How does an antibody grip a surface where flexible, positively charged side chains lie among hydrophobic patches and exposed backbone? That is the problem posed by this site on a DUF3846 domain-containing protein. All structures and binding effects here are computed predictions, not measurements.

The target: MNDSKIKVLLVEPEKYPKEIVIDDSLEAMQEVVGGDIEEYMPYDDDVAIICNEEGKMRGLPLNRAVYVQDNDKKEMVDIICGKFFICYAPPESESFQSLPDDMMKKYKEQFKYPERFSKDVGGNIVAEPFKPKSKDYER

The starting antibody Fv: VH: EVQLVQSGAEVKKPGSSVKVSCKASGYTFTKYVIHWVRQAPGQGLEWIGEIRTLNGNTNYNQKFKDRATLTVDKSTSTAYMELSSLRSEDTAVYYCATSNLEFELIKSFEIWGQGTLVTVSS VL: DIQMTQSPSSVSASVGDRVTITCKASQGVYKRLAWYQQKPGKSPKLLIYAYNLIISGVPSRFSDSGSGTDFTLTISSLQPEDFATYFCQQIYSHPWTFGGGTKVEIK

Modelled complex:
């Protein structure tokens, strides 16, 4: 019997993140993101962001900004469009794995609040966290 | 802070050429794409072409490919549009506009120049 | 080329009215659409861009909806400063094409 299920952190536009369990299959991952997948690994942890490969081209909603540390300052280096999830991706493994509990907690806190994106008069993109309306929490 | 300032109005005869300038200030010039758009009196907007300021690569609307030339001068942060073989239907206000390529979220024209009226008449 | 068909070509409205402008693409463009406002003698101003991106200085009474081929710009309660011409633009593929415009006039 194949028990290929993995526990991942789902992050959706305008919602709090949540733990979900999905089949460890390309089809299940594609169903989550709504199309072909893209793997993105911006962090020092062995985690991968799995998102829609065509999210920007298709104009999917802006979801979360990605920041990295650069010379004592956080720099926004990307914005993820559409639904994404975070899984464990150690370099010795050819498959994605369940996110360990400590990493689940870390990234659930990091992505806790959805963000609103705005363009200022200079053309710069600004992301601001917000608390969604009560009807949106836990969904 | 970010501005695009265009050269002044021009009156041209049919068959001649016009070169409109667009000087950028208040941002890193090489980070953007400069677009050129025209609007005939009482008409809609028509995209002429674009130029990537970093490397000078261009894309033209097929309608203008044989008559329009887009260039940049990085040392003065200035973009140019030259339109040759002018005819009366080229009478329009010509705009430059920027789009930001950051994170591939671009293609909206965020900052527009004030426009340059080009009148083609005998 | 993707043709953008805008309707109506003009609308007469009073302050406080709800105004709806439509834009139809000749083929699917997903959500890759922008809306511009242009006042007489002025250059166009970006009003709404694709994604859920908020453009600084644009009042919340402006909203858009649609995907694929059919798009709508809505002004929920028309104000005196909103009398202008509005253009849609597809930003999906070259050449970047605009709708013909909708002039919103005071009744």
């Amino acid at each position: 019997m194949n028990d290929s299920k993995i526990k991942v952190l789902l992050v959706e536009p305008e919602k709090y993140p949540k733990e979900i369990v999905i089949d460890d299959s390309l089809e299940a991952m594609q169903e989550v993101v709504g199309g072909d997948i893209e793997e993105y690994m911006p962090y020092d942890d062995d985690v991968a962001i799995i998102c829609n490969e065509e999210g920007k081209m298709r104009g999917l909603p802006l979801n979360r900004a990605v920041y990295v540390q650069d010379n004592d300052k956080k720099e926004m280096v990307d914005i993820i469009c559409g639904k994404f999830f975070i899984c464990y991706a150690p370099p010795e493994s050819e498959s994605f794995q369940s996110l360990p509990d400590d990493m689940m907690k870390k990234y659930k806190e990091q992505f806790k609040y959805p963000e609103r994106f705005s363009k200022d008069v200079g053309g710069n993109i600004v992301a601001e966290p917000f608390k969604p309306k009560s009807k949106d929490y836990e969904r | 802070e970010v501005q695009l300032v265009q050269s002044g109005a021009e009156v041209k005869k049919p068959g001649s050429s016009v070169k409109v300038s667009c000087k950028a200030s208040g941002y890193t010039f090489t980070k953007y794409v400069i677009h050129w758009v025209r609007q005939a009196p009482g008409q809609g907007l028509e995209w002429i072409g674009e130029i990537r300021t970093l490397n000078g690569n261009t894309n033209y609307n097929q309608k203008f490919k044989d008559r329009a030339t887009l260039t940049v001068d990085k040392s003065t942060s200035t973009a140019y549009m030259e339109l040759s073989s002018l005819r009366s239907e080229d009478t329009a206000v010509y705009y430059c506009a920027t789009s930001n390529l950051e994170f591939e979220l671009i293609k909206s024209f965020e900052i527009w120049g004030q426009g340059t009226l080009v009148t083609v008449s005998s | 080329d993707i043709q953008m068909t805008q309707s109506p070509s003009s609308v007469s409205a009073s302050v406080g009215d709800r105004v709806t402008i439509t834009c139809k693409a000749s083929q699917g463009v997903y959500k890759r659409l922008a809306w511009y406002q242009q006042k007489p003698g002025k250059s166009p101003k970006l009003l709404i861009y694709a994604y859920n991106l908020i453009i600084s200085g644009v009042p919340s009474r402006f909203s858009d909806s649609g995907s694929g081929t059919d798009f709508t710009l809505t002004i929920s309660s028309l104000q005196p400063e909103d009398f202008a011409t509005y253009f849609c633009q597809q930003i999906y593929s070259h050449p970047w094409t605009f709708g013909g415009g909708t002039k919103v006039e005071i009744k």

Numbering is sequential along each chain. Antibody residues are marked heavy or light, and the rest belong to the target. Each mutant is compared with the parent sequence, meaning the best design so far.

Q: Judge R to D at light position 32: does predicted binding drop?

A: Yes, it drops. This CDR-L1 arginine hydrogen-bonds to the backbone of K56 and rests against M57 and R58 in a target helix. The mutant has no reliable pose, but aspartate cannot donate that bond, which may explain the loss.

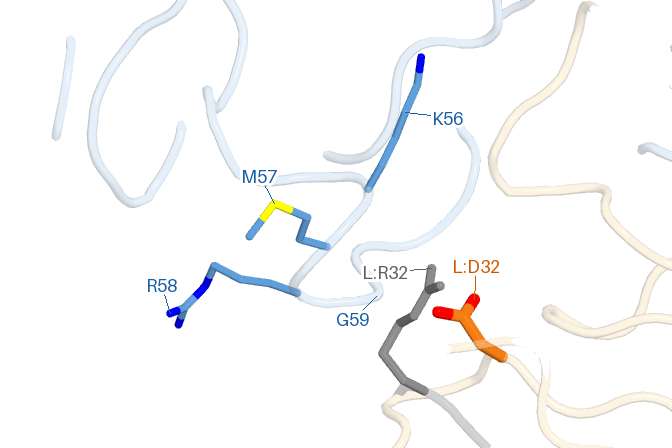
R to D at light 32 beside target K56, M57 and R58, with the old side chain gray, the new orange and the target blue. Only one of the repeated predictions is pictured each time, with dashes for its possible hydrogen bonds; the text counts only contacts that most of the models share.

Q: Does E to A at heavy position 110, with I to T at light position 55, compromise recognition?

A: Yes, predicted recognition suffers. Both original residues touch K119, the glutamate through a salt bridge. The mutant cannot be placed confidently; lost charge and a smaller hydrophobic surface could each contribute.

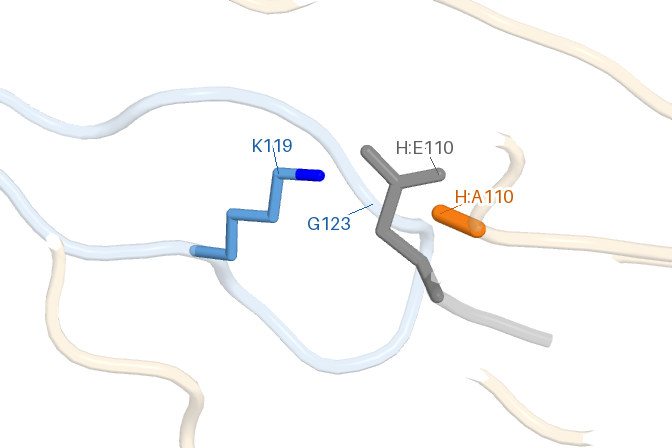
E to A at heavy 110, near target K119 and G123.

Q: Is Y to K at heavy position 32, with L to F at light position 53, predicted to improve on the parent sequence?

A: No, it is a step backward. Heavy Y32 only grazes G122, whereas light L53, in CDR-L2, nestles against L62, F117, S118 and K119. A ring may crowd that spot, though two swaps and an uncertain pose leave the cause open.

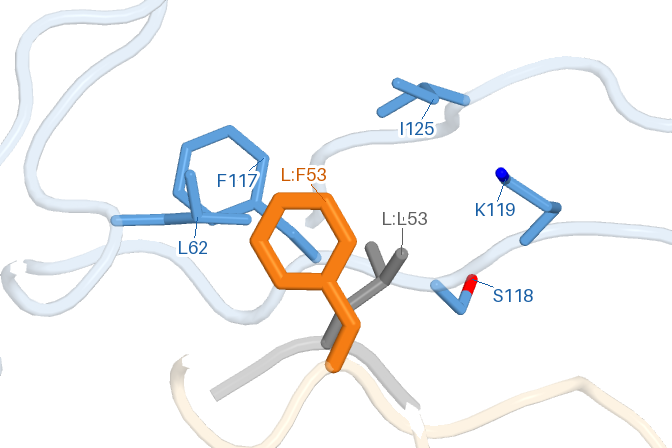
L to F at light 53, overlaid on the parent pose beside target L62 and F117.

Q: For tighter binding, is E to M at heavy position 104, with R to Y at light position 32, worth synthesizing?

A: No, it is expected to bind worse. Heavy E104 has no stable target contact, so suspicion falls on losing light R32's hold on the helix. No trustworthy pose confirms this.

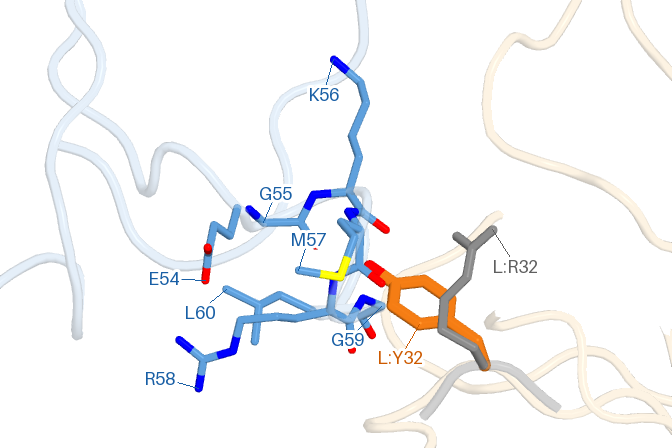
R to Y at light 32, overlaid on the parent pose beside target K56, M57 and R58.

Q: Consider N to H at heavy position 100, with L to Q at light position 53: does predicted binding fall?

A: Yes, it falls. Heavy N100 merely brushes G123, while light L53 is well packed. The new pose is uncertain, but a polar amide plausibly suits L62 and F117 less than leucine does.

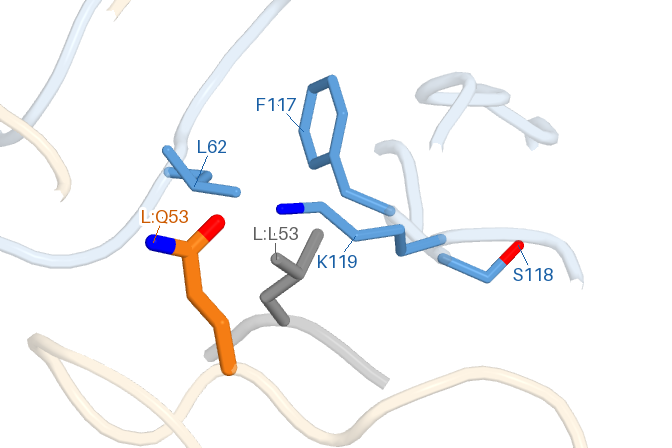
L to Q at light 53, overlaid on the parent pose beside target L62 and F117.

Q: Does E to D at heavy position 110 compromise recognition?

A: No, predicted recognition improves greatly, and this becomes the parent sequence. Aspartate keeps the packing and salt bridge with K119, and heavy N100 gains a hydrogen bond to the backbone of G123. One methylene shorter, the acid may let CDR-H3 settle better against the target.

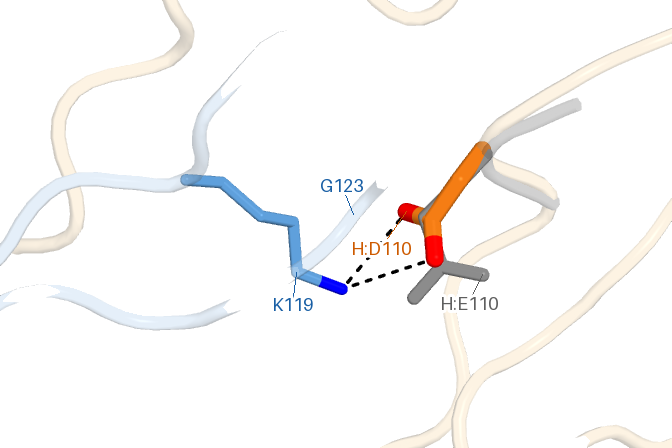
E to D at heavy 110, near target K119 and G123.

Q: Would you expect S to Y at heavy position 108 to be an improvement?

A: No, it is a large predicted setback. This CDR-H3 serine hydrogen-bonds to K119. Tyrosine yields no dependable pose; it also carries a hydroxyl, but on a ring that probably needs too much room.

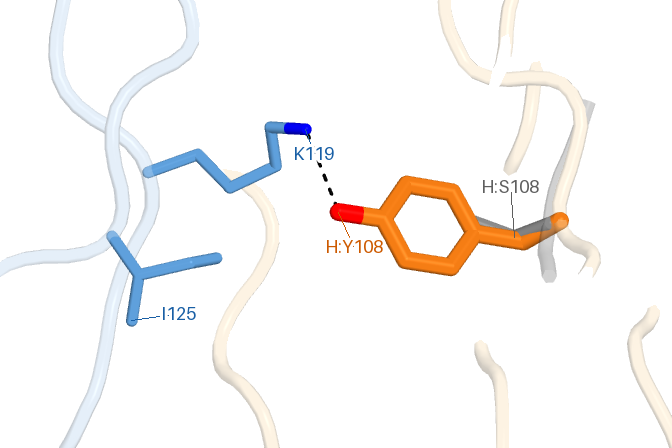
S to Y at heavy 108, near target K119 and I125.

Q: Is R to Q at light position 32, with N to G at light position 52, worth making?

A: No, predicted binding is far worse, with no settled pose. In the parent sequence, light R32 bonds to the backbone of M57, while light N52 touches P61 and L62 and bonds to the latter's backbone. Glycine removes a side chain and may loosen CDR-L2, but either swap could matter.

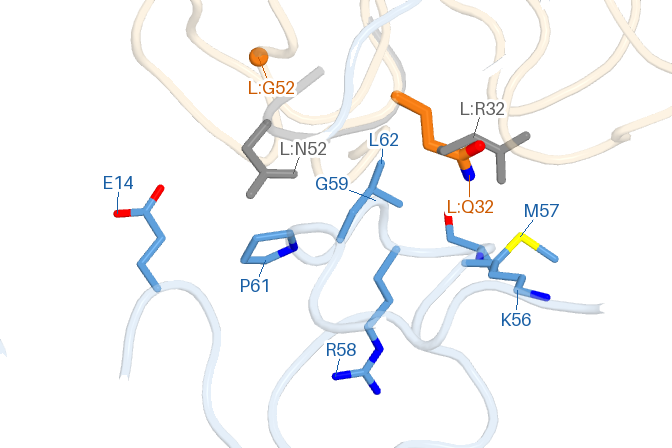
R to Q at light 32 and N to G at light 52, overlaid on the parent pose beside target M57, P61 and L62.

Q: Judge N to E at heavy position 100, with R to Q at light position 32: does predicted binding drop?

A: No, it climbs, and both swaps carry forward. Light Q32 bonds to the backbone of K56 as well as M57 and extends its packing to G59, while light Y51 gains a backbone bond with G59. Heavy E100 gives up the G123 bond and only skims G123 and N124. A neutral donor may suit this positive helix better than arginine, although neither swap is tested alone. The result also casts suspicion on the previous mutant's glycine.

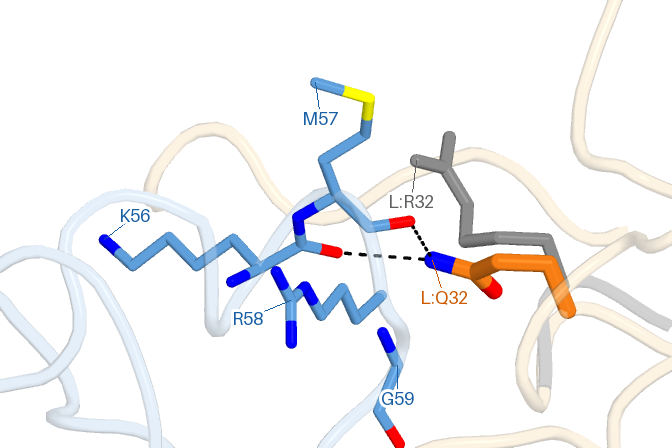
R to Q at light 32, near target K56, M57, R58 and G59.

Q: Does D to S at heavy position 110 weaken recognition?

A: Yes, predicted recognition weakens. Aspartate forms a salt bridge with K119, whereas serine hardly reaches it. Shortness alone is apparently not enough without the charge.

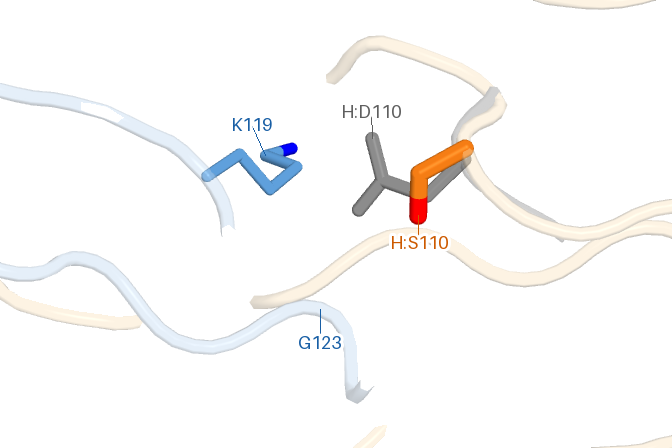
D to S at heavy 110, near target K119 and G123.

Q: Is L to F at heavy position 105 predicted to beat the parent sequence?

A: Yes, it is an improvement, and it is kept. The ring retains leucine's contacts with K56 and L62 and adds C81, probably filling the patch more fully. Elsewhere in CDR-H3, heavy E100 gains a salt bridge with K119, and both it and heavy F103 reach I125. In exchange, heavy F103 loses its hydrogen bond to K56, heavy S108 its bond to K119, and heavy I106 its contact with M57.

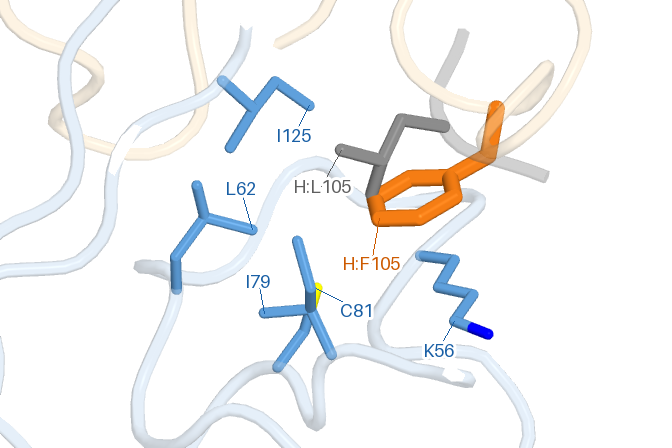
L to F at heavy 105, near target K56, L62 and C81.

Q: If you want tighter binding, is L to Q at light position 53, by itself, worth synthesizing?

A: No, it is expected to bind far worse, and this time no second swap shares the blame. Although the new pose is unresolved, the result suggests that the surface formed by L62 and F117 through K119 needs a hydrophobic partner.

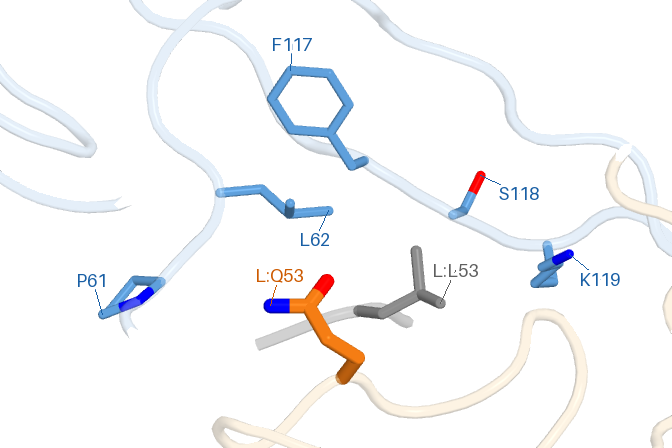
L to Q at light 53, overlaid on the parent pose beside target L62, F117, S118 and K119.

Q: Take S to K at heavy position 108: does predicted binding drop?

A: Yes, sharply, and no convincing pose emerges. The serine now only grazes K119, so a lost bond is an unlikely explanation. Lysine may repel K119, but bulk is what it shares with the earlier tyrosine.

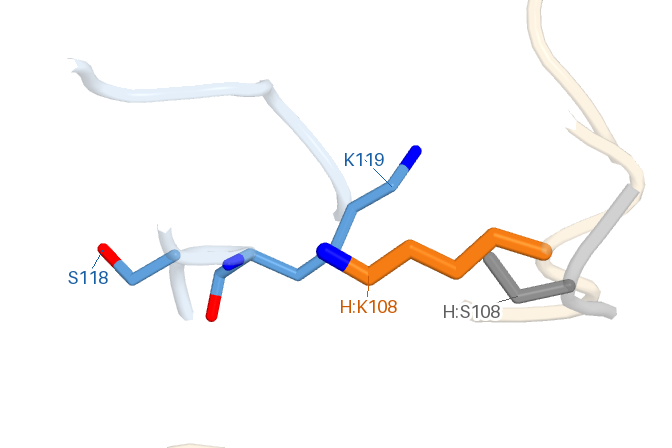
S to K at heavy 108, overlaid on the parent pose beside target S118 and K119.

Q: Does K to D at light position 31, with L to W at light position 53, compromise recognition?

A: Yes, predicted recognition suffers badly. Light K31 bonds to R58 backbone to backbone, which aspartate could in principle preserve. Tryptophan overfilling leucine's place by L62 and F117 seems the likelier cause, though the pose is too uncertain to tell.

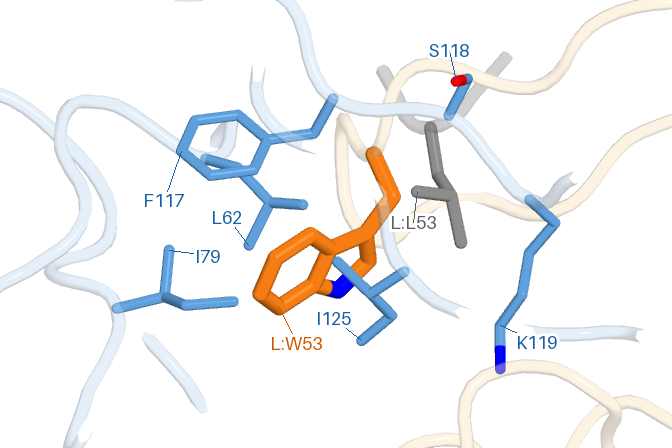
L to W at light 53, overlaid on the parent pose beside target L62, F117 and I125.

Q: Is Y to N at heavy position 32 a predicted improvement?

A: No, it is roughly equal, so tyrosine stays. This CDR-H1 ring just brushes N124, and asparagine makes no lasting contact, so there seems little to lose.

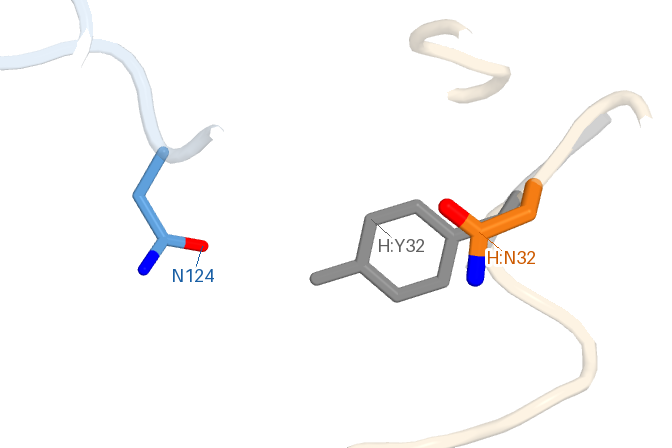
Y to N at heavy 32, near target N124.

Q: Is Y to D at light position 30 worth making for a tighter grip?

A: No, it is predicted to bind worse. Tyrosine lies against M57 and R58, while aspartate touches only R58 and forms no salt bridge. The ring's packing apparently matters more than a nearby opposite charge.

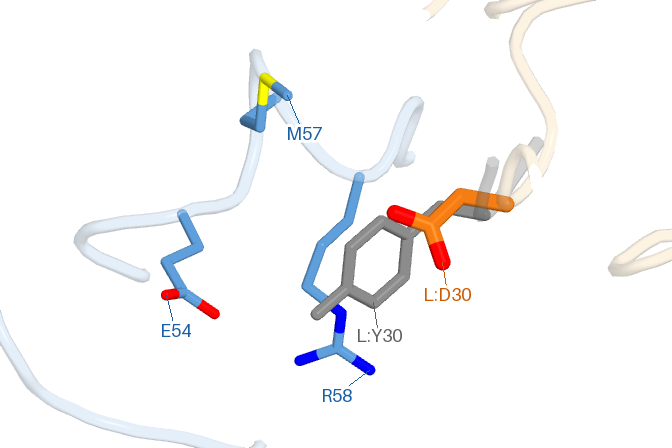
Y to D at light 30, near target E54, M57 and R58.

The best design carries heavy E100, heavy F105, heavy D110 and light Q32. It has a confidently modelled interface and is predicted to bind far better than the start.

Its sequence: VH: EVQLVQSGAEVKKPGSSVKVSCKASGYTFTKYVIHWVRQAPGQGLEWIGEIRTLNGNTNYNQKFKDRATLTVDKSTSTAYMELSSLRSEDTAVYYCATSELEFEFIKSFDIWGQGTLVTVSS VL: DIQMTQSPSSVSASVGDRVTITCKASQGVYKQLAWYQQKPGKSPKLLIYAYNLIISGVPSRFSDSGSGTDFTLTISSLQPEDFATYFCQQIYSHPWTFGGGTKVEIK

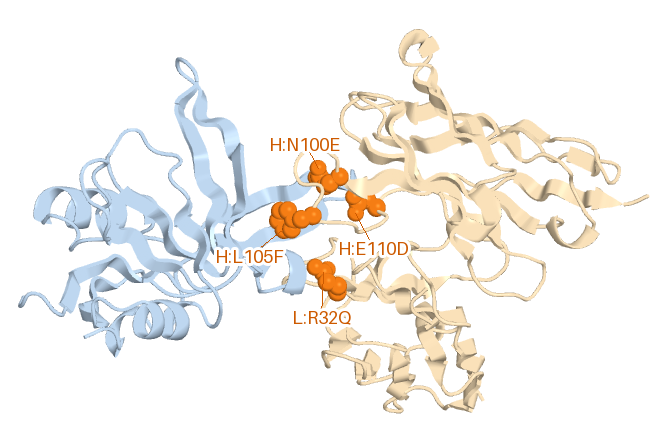
The whole final complex, target pale blue and antibody pale orange, with side chains that differ from the start as orange spheres.

So what does this target want? Around K119, the predictions favor acids, particularly a short aspartate at heavy 110, joined by glutamate at heavy 100. They favor hydrophobic packing from heavy F105 against L62 and C81, and from light L53 against L62 and F117. At the helix, they favor a ring at light 30 and, more tentatively, a neutral hydrogen-bond donor at light 32.

Other modelled contacts go untested: heavy F103 covers M76 through I79, light Y51 spans K56, L62 and C81, and light I54 and light S56 pair their backbones with the strand carrying K119.

The predictions argue against an uncharged residue at heavy 110, bulk at heavy 108, and aspartate at light 30 or 32, however positive the helix looks. They also disfavor a polar side chain at light 53, and probably an aromatic one there or glycine at light 52.